The binder, an antibody Fv, covered a largely helical surface of a DUF4298 domain-containing protein from Tissierellia, where aromatic side chains lay beside acidic loop and helix residues. Every statement about binding here rests on computed structures and outcomes, not on measurements.

Target sequence: MSDARERMEKAKETYAEVVKDNEQLRTTVSFLREAAARLEPLAQYYFEEWLEDLTDLEETEYENEIMNEDAIYTEIADQYELMKQILLIAAKYINDERSY

Starting design: VH: EVQLQESGPSLVKPSQTLSLTCSVTGDSLRYRFWSWIRKFPGNKLEYMGYIESSGSTNYHPSLKSRISITRDTSKNQYYLQLNSVTTEDTATYYCASGLSLVWGAGTTVTVSS VL: DIVLTQSPATLSVTPGDSVSLSCRASQSVLRFLHWYQQKSHESPRLLIKYASVSVSGIPSRFSGSGSGTDFTLSINSVETEDFGMYFCQQLLEPPFTFGGGTKLEIK

Backbone model:
């Protein structure tokens, strides 16, 4: 077996993995867009309506997990932080933090 | 209608612990953040920290080693302890509901020998 | 820590003037910004929450705008009871810092 054949067979295995990675990256781009779109109406509800609804409901028997003030607030803040991390990863890639 | 009232000493000696109480009426401590904020001479405001509905706390990094915020939900009260005070801790102390939406009347604390 | 820079430091006006007060954040705070008024010997009074949301009991001459890093409090036709200190506060990232304030005073 020649060294060239062995090297190309190993590269072919890595190539197959990279093809799969790029398919996942396409799915990820769509997911990021969809996740941001889903959060937007929840954030608007939190800014505009949530406190008034809490005030109306806290004297009743009704309870749910978003009556705590930190529930929706935390998700808005966490998604923003995650989007910053994603941006940093992509920016490093584009700014030639690669060996090639 | 939510109302908050601070109580505690107006004079504290250096190196002692400052202890303040916030009494809350018109709302339960269960559902919101509850904060302590202070205003220094010269109109500078500092957010000291808060206690969450879960009982977890978050403190300003510069105070973290000497601040404690606790609560007693049965009394509908929450508390500030600030250890090892200096004259630089002289301020008006406010309690505040939620993410600082409603404030108490404030209590002025002087740290002096 | 997120730094909030308020300008101008002092604003001298005649009652009836319309004014704008600026608050700039060192990084984005989304819409997590509140505006307060504090008169002498009083506690701070919430004027505008979440950059632009009205607060019950606050006169309609107060309005807020902006998002991200640049925020404005507008007072349409200043009245004599409006003179005092105005503060902004960010609430996205602890510690929830305040601006240095703008003093609104009679000319």
């Amino acid at each position: 077996m020649s060294d060239a054949r062995e090297r190309m067979e190993k590269a072919k295995e890595t190539y197959a993995e990279v093809v799969k990675d790029n398919e996942q990256l396409r799915t990820t781009v769509s997911f990021l867009r969809e996740a941001a779109a889903r959060l937007e109406p929840l954030a608007q509800y939190y800014f505009e309506e949530w406190l008034e609804d809490l005030t109306d409901l806290e004297e009743t028997e009704y309870e749910n997990e978003i009556m705590n003030e930190d529930a929706i607030y935390t998700e808005i803040a966490d998604q923003y932080e995650l989007m910053k991390q994603i941006l940093l990863i992509a920016a490093k890639y584009i700014n030639d933090e690669r060996s090639y | 209608e939510v109302q908050l009232q601070e109580s505690g000493p107006s004079l504290v000696k250096p190196s002692q612990t400052l202890s303040l109480t916030c009494s809350v009426t018109g709302d339960s401590l269960r559902y919101r953040f509850w904060s302590w904020i202070r205003k220094f001479p010269g109109n500078k405001l500092e957010y000291m920290g808060y206690i969450e509905s879960s009982g977890s706390t978050n403190y300003h990094p510069s105070l973290k080693s000497r601040i404690s915020i606790t609560r007693d939900t049965s009394k509908n009260q929450y508390y500030l302890q600030l250890n090892s005070v200096t004259t630089e801790d002289t301020a008006t102390y406010y309690c505040a509901s939620g993410l600082s939406l409603v404030w108490g009347a404030g209590t002025t604390v002087t740290v002096s020998s | 820590d997120i730094v909030l820079t308020q300008s101008p430091a002092t604003l001298s006006v005649t009652p009836g003037d319309s004014v704008s007060l600026s608050c700039r954040a060192s990084q984005s705070v989304l819409r997590f910004l509140h505006w307060y008024q504090q008169k002498s010997h009083e506690s701070p009074r919430l004027l505008i929450k979440y950059a632009s949301v009205s607060v019950s009991g606050i006169p309609s001459r107060f309005s807020g705008s902006g998002s991200g890093t640049d925020f404005t409090l507008s007072i349409n036709s200043v009245e004599t009871e409006d003179f005092g200190m105005y503060f902004c506060q960010q609430l996205l990232e602890p510690p929830f810092t305040f601006g240095g304030g703008t003093k609104l005073e009679i000319k």

Binder residues are marked HC (heavy chain) or LC (light chain) and numbered sequentially along each chain; unmarked residues belong to the target. Initially, the HC loops met E58, E63, M67, E69 and D70, while the LC loops lay against Y46, F47, Y73, I76 and Y80. Each mutant was made from and compared with the reference, the best design so far.

HC S54D, in CDR-H2, left predicted binding unchanged. Neither serine nor aspartate made a steady target contact, which probably explained why the added charge was tolerated.

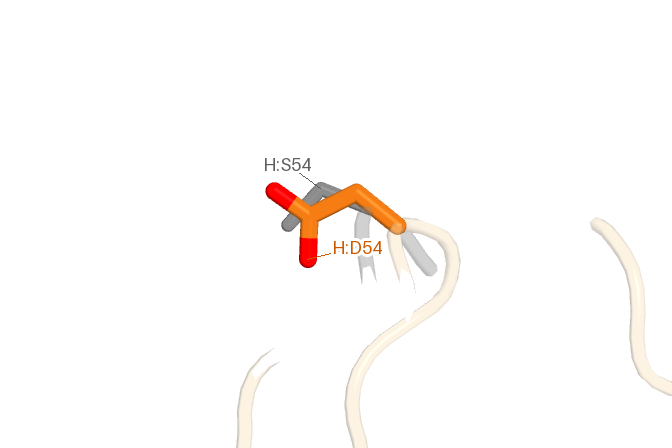
HC S54D, with no target residue near enough to draw; close-ups show old side chains in gray, new ones in orange and target residues in blue. Dashes in these pictures mark polar contacts in a single prediction; the text counts only contacts that most of the models share.

LC Y50W, in CDR-L2, also had no clear effect on predicted affinity. Tyrosine had packed against Y46 and F47 and hydrogen-bonded to Y46. Tryptophan kept only the packing, suggesting that the bond was dispensable.

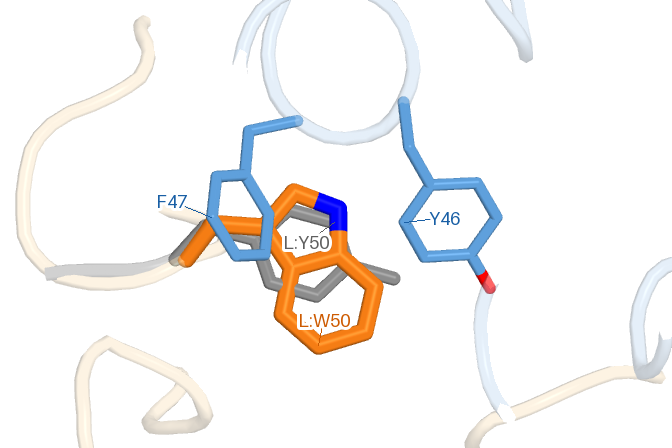
LC Y50W beside Y46 and F47.

LC Y50L underperformed in silico. No reliable binding geometry emerged, so its contacts were unknown, but leucine, although hydrophobic, lacks the flat ring that had rested against Y46 and F47.

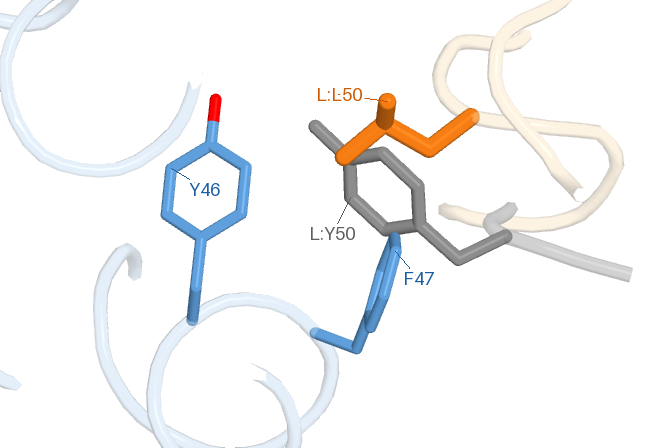
LC Y50L with Y46 and F47.

With HC Y31R and LC F32L together, predicted affinity fell sharply, and the complex could not be modelled with confidence. In CDR-H1, the tyrosine had packed against E58 and M67 and hydrogen-bonded to E63; in CDR-L1, the phenylalanine had nestled among F47, Y73 and I76. Losing either ring could have been responsible.

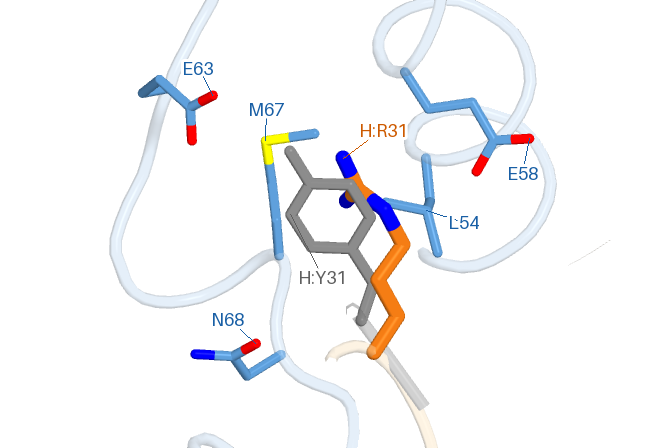
HC Y31R near L54, E58, E63, M67 and N68.

HC Y31H left predicted affinity about level. Histidine retained the E58 packing and the backbone hydrogen bond with E69, but lost M67 and E63. New hydrogen bonds from HC S53 to D70 may have compensated.

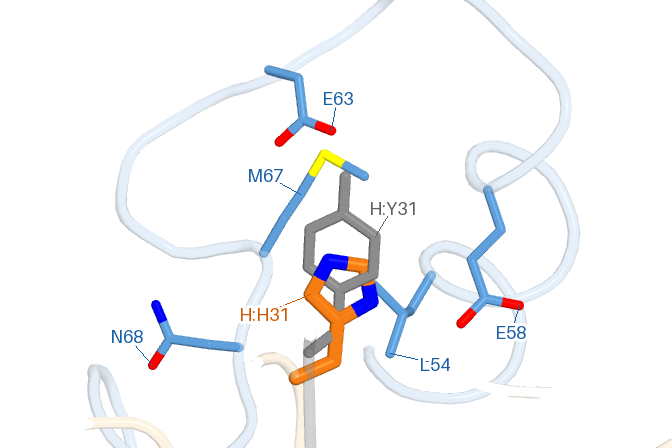
HC Y31H alongside L54, E58, E63, M67 and N68.

Combining HC R32G with LC Y50Q was expected to reduce affinity greatly. The mutant had no dependable placement on the target. It lacked the ring facing Y46 and F47, and a potentially flexible glycine replaced a CDR-H1 arginine that had only grazed L51, L54 and E69.

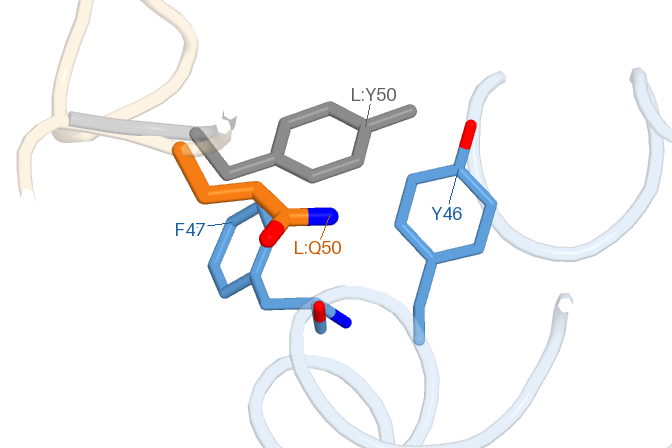
LC Y50Q overlaid on the earlier design's pose, with Y46 and F47.

For LC Y50Q alone, predicted affinity was lower, and the binding mode again uncertain. Like leucine, glutamine could not offer Y46 and F47 an aromatic face. The loss was smaller than in the double mutant, implying that HC R32G had added to it.

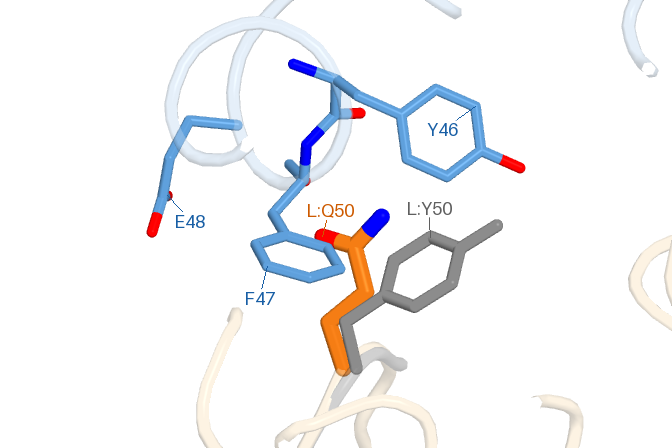
LC Y50Q superimposed on the earlier design's pose, near Y46, F47 and E48.

HC G98V, in CDR-H3, made no appreciable difference to predicted binding. Glycine had brushed E69, and valine held no steady contact. HC L99 traded Y73 for E69 and HC L101 reached L51, apparently an even exchange.

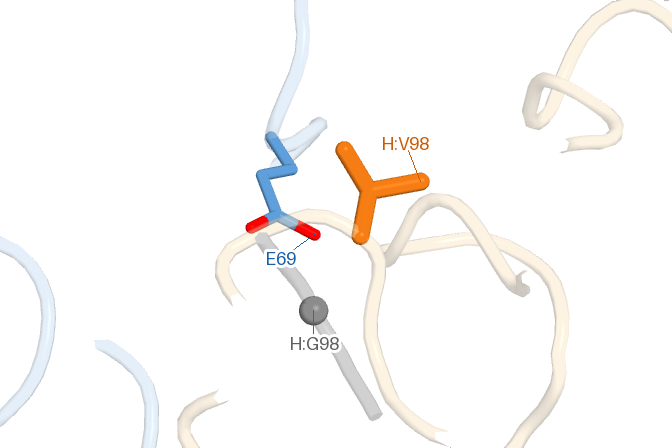
HC G98V near E69.

LC S28P, in CDR-L1, outperformed the reference in silico and replaced it. Both residues only skimmed Y80, so direct contacts did not explain the gain, though proline may have stiffened the loop. Elsewhere, HC Y31 and HC S53 packed against N68, and HC S53 hydrogen-bonded to D70.

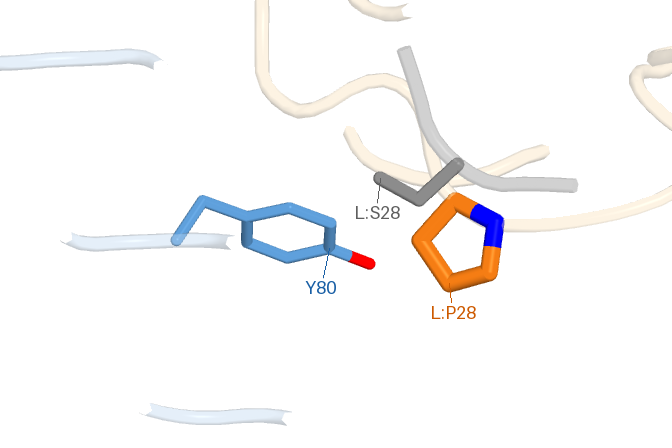
LC S28P next to Y80.

Pairing HC E52S with HC S54D left predicted binding essentially unchanged. The first removed a negative charge near D70, but the second placed another there, so the effects may have cancelled. HC S53 also lost its packing against N68.

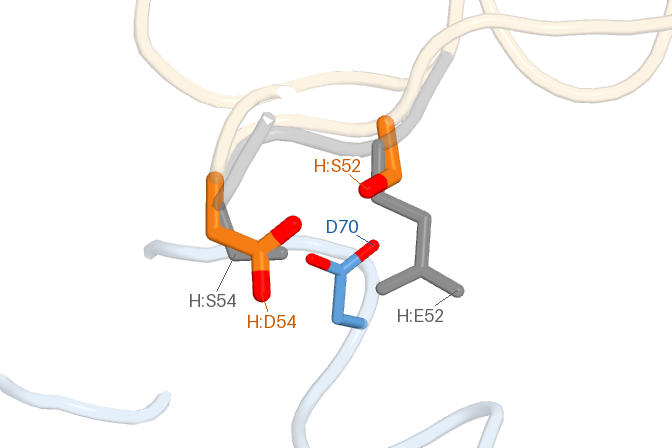
HC E52S and HC S54D around D70.

With HC D27S and HC W34Q, both in CDR-H1, predicted affinity rose, and both were carried into the new reference. Serine removed a like charge close to E58, plausibly easing repulsion, while HC position 34 had no steady target contact before or after. HC R32 and HC L99 gained contacts with E69, although LC Y50 lost its bond to Y46. Neither substitution was tested alone, so the credit could not be assigned.

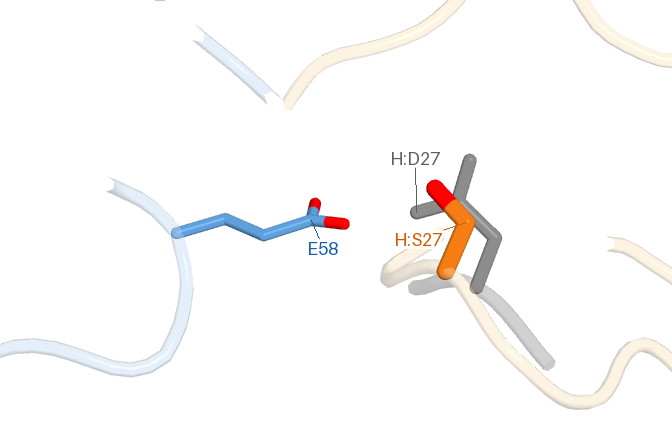
HC D27S beside E58.

HC G26H with HC F33R, also in CDR-H1, performed on a par with the reference in silico. Histidine gave up glycine's marginal contact with E58. Arginine kept the backbone bond to E69 and formed a salt bridge with D70, but surrendered phenylalanine's packing against E69, D70 and Y73, perhaps offsetting the attraction.

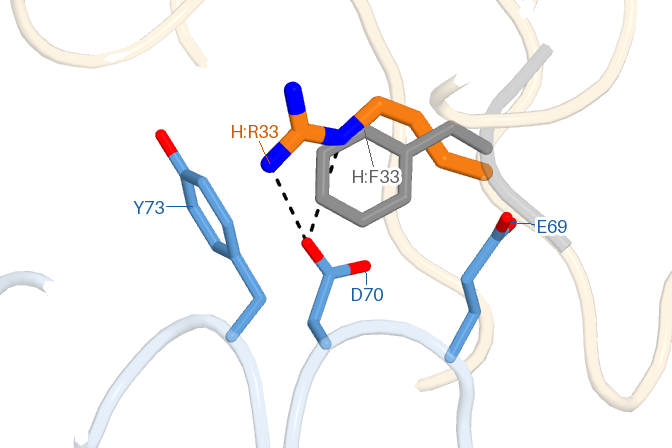
HC F33R with E69, D70 and Y73.

HC S53P, in CDR-H2, did not appreciably shift predicted affinity. Proline stayed against N68 and replaced serine's hydrogen bond to D70 with packing, which seemed to serve about as well.

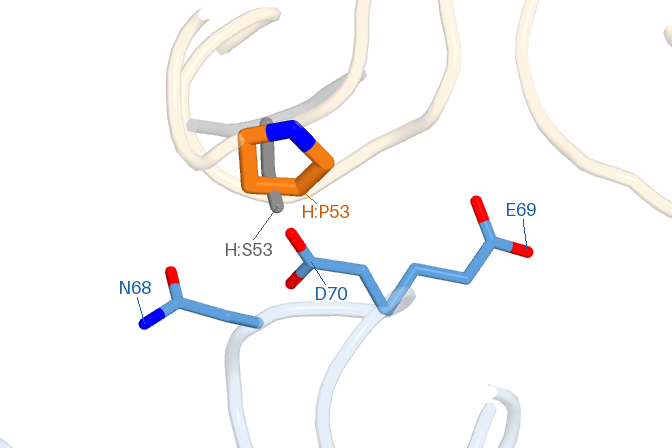
HC S53P near N68, E69 and D70.

Predicted binding was likewise unchanged by LC L91I, in CDR-L3. Both isomers hydrogen-bonded to Y73 through the backbone, an interaction that need not depend on side-chain branching.

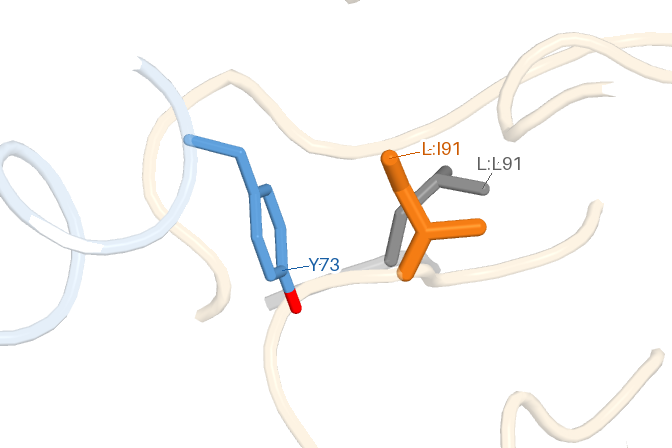
LC L91I beside Y73.

HC E52N together with LC V53Y yielded similar predicted affinity. Asparagine removed the like charge near D70, and the CDR-L2 tyrosine packed against F47 and E48, which valine had scarcely reached. However, LC R31 lost its hydrogen bond to Q44, possibly cancelling any benefit.

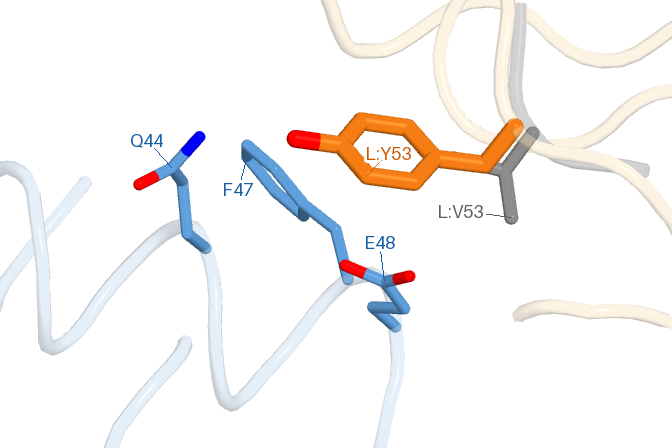
LC V53Y with Q44, F47 and E48.

HC S53Q with LC L30F neither raised nor lowered predicted affinity appreciably. In CDR-L1, phenylalanine extended leucine's Y80 packing to F47 and I76 and added a backbone bond to Y80. Glutamine stayed against N68 but lost the bond to D70. The broader aromatic contact brought no net benefit in this pairing.

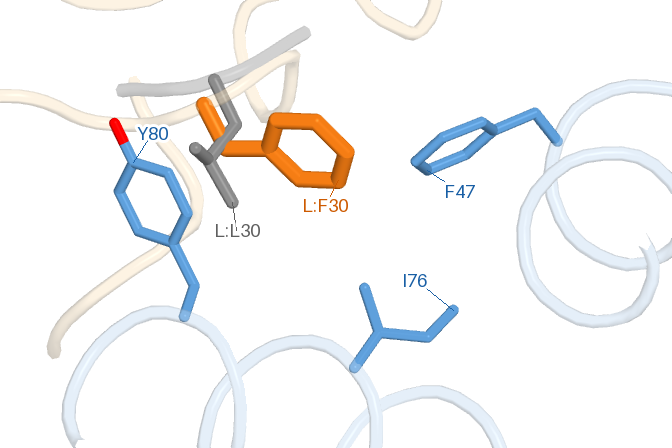
LC L30F among F47, I76 and Y80.

HC R32M left predicted binding much as it was. Arginine had by then formed a salt bridge with E69 and packed against L54 and E69. Methionine instead lay against W50, L51 and L54, suggesting that hydrophobic packing could stand in for the charge pair.

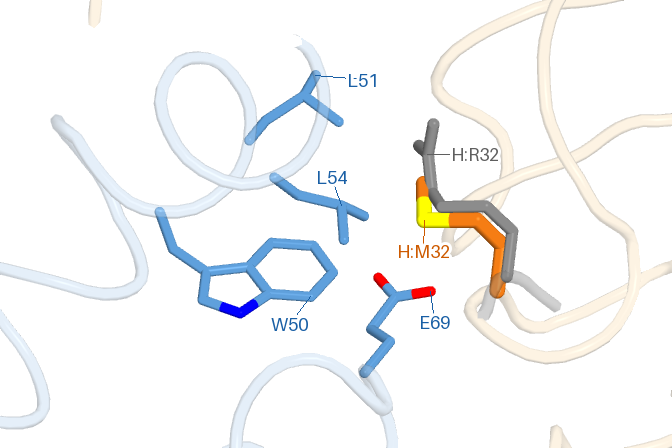
HC R32M with W50, L51, L54 and E69.

LC L91S was expected to enhance affinity and became the reference. Serine lost the backbone bond to Y73 and hardly touched it, so local contacts did not explain the gain. As isoleucine had been neutral, a smaller side chain may have let the Fv settle differently: HC R32 now packed against L51, and HC S28 and HC S53 gained backbone bonds to E58 and D70, respectively.

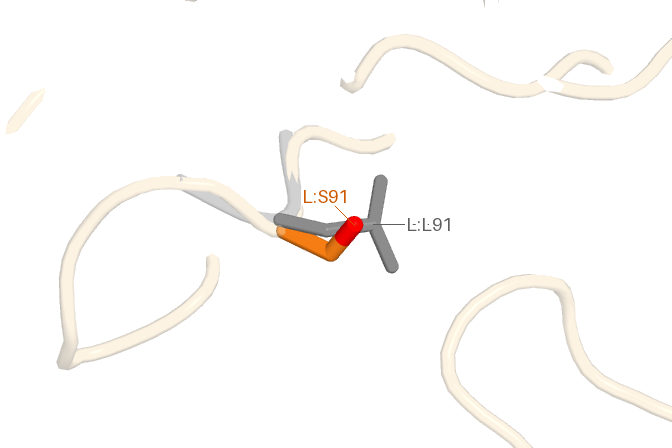
LC L91S, with no target residue within drawing range.

The best design overall thus carried HC D27S, HC W34Q, LC S28P and LC L91S. Its interface was confidently modelled, and its predicted affinity was far higher than at the start.

Final design: VH: EVQLQESGPSLVKPSQTLSLTCSVTGSSLRYRFQSWIRKFPGNKLEYMGYIESSGSTNYHPSLKSRISITRDTSKNQYYLQLNSVTTEDTATYYCASGLSLVWGAGTTVTVSS VL: DIVLTQSPATLSVTPGDSVSLSCRASQPVLRFLHWYQQKSHESPRLLIKYASVSVSGIPSRFSGSGSGTDFTLSINSVETEDFGMYFCQQSLEPPFTFGGGTKLEIK

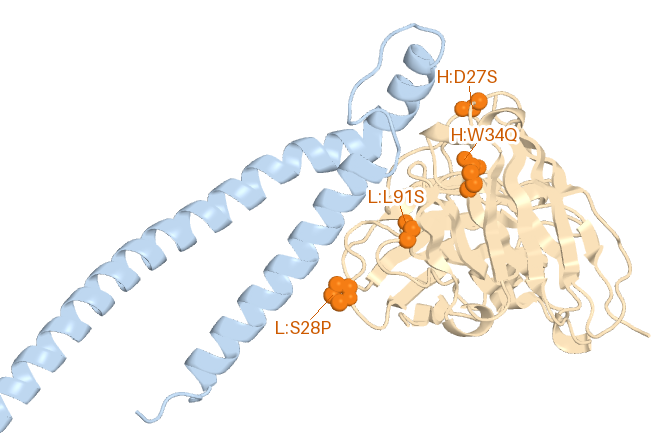
The final complex, with the target in pale blue, the binder in pale orange and side chains differing from the start as orange spheres.

Against the target's aromatic helices, the predictions favored a ring at LC position 50, tyrosine or tryptophan, facing Y46 and F47. LC F32 packed among F47, Y73 and I76, LC L30 and LC L92 covered Y80, and LC R31 paired with E48 and Q44, although their individual contributions were not isolated. Behind these contacts, proline was preferred at LC position 28 and serine at LC position 91.

On the acidic side, HC R30 formed a salt bridge with E63, and the backbone of HC Y31, HC F33 and HC L99 held E69. The models accepted tyrosine or histidine at HC position 31, arginine or methionine at HC position 32, and serine or proline at HC position 53, beside D70. They favored a neutral serine at HC position 27, near E58, together with glutamine at HC position 34, whereas removing the charge of HC E52 gave no gain in the combinations tried. The predictions argued against leucine or glutamine at LC position 50, against combining HC Y31R with LC F32L, and probably against glycine at HC position 32.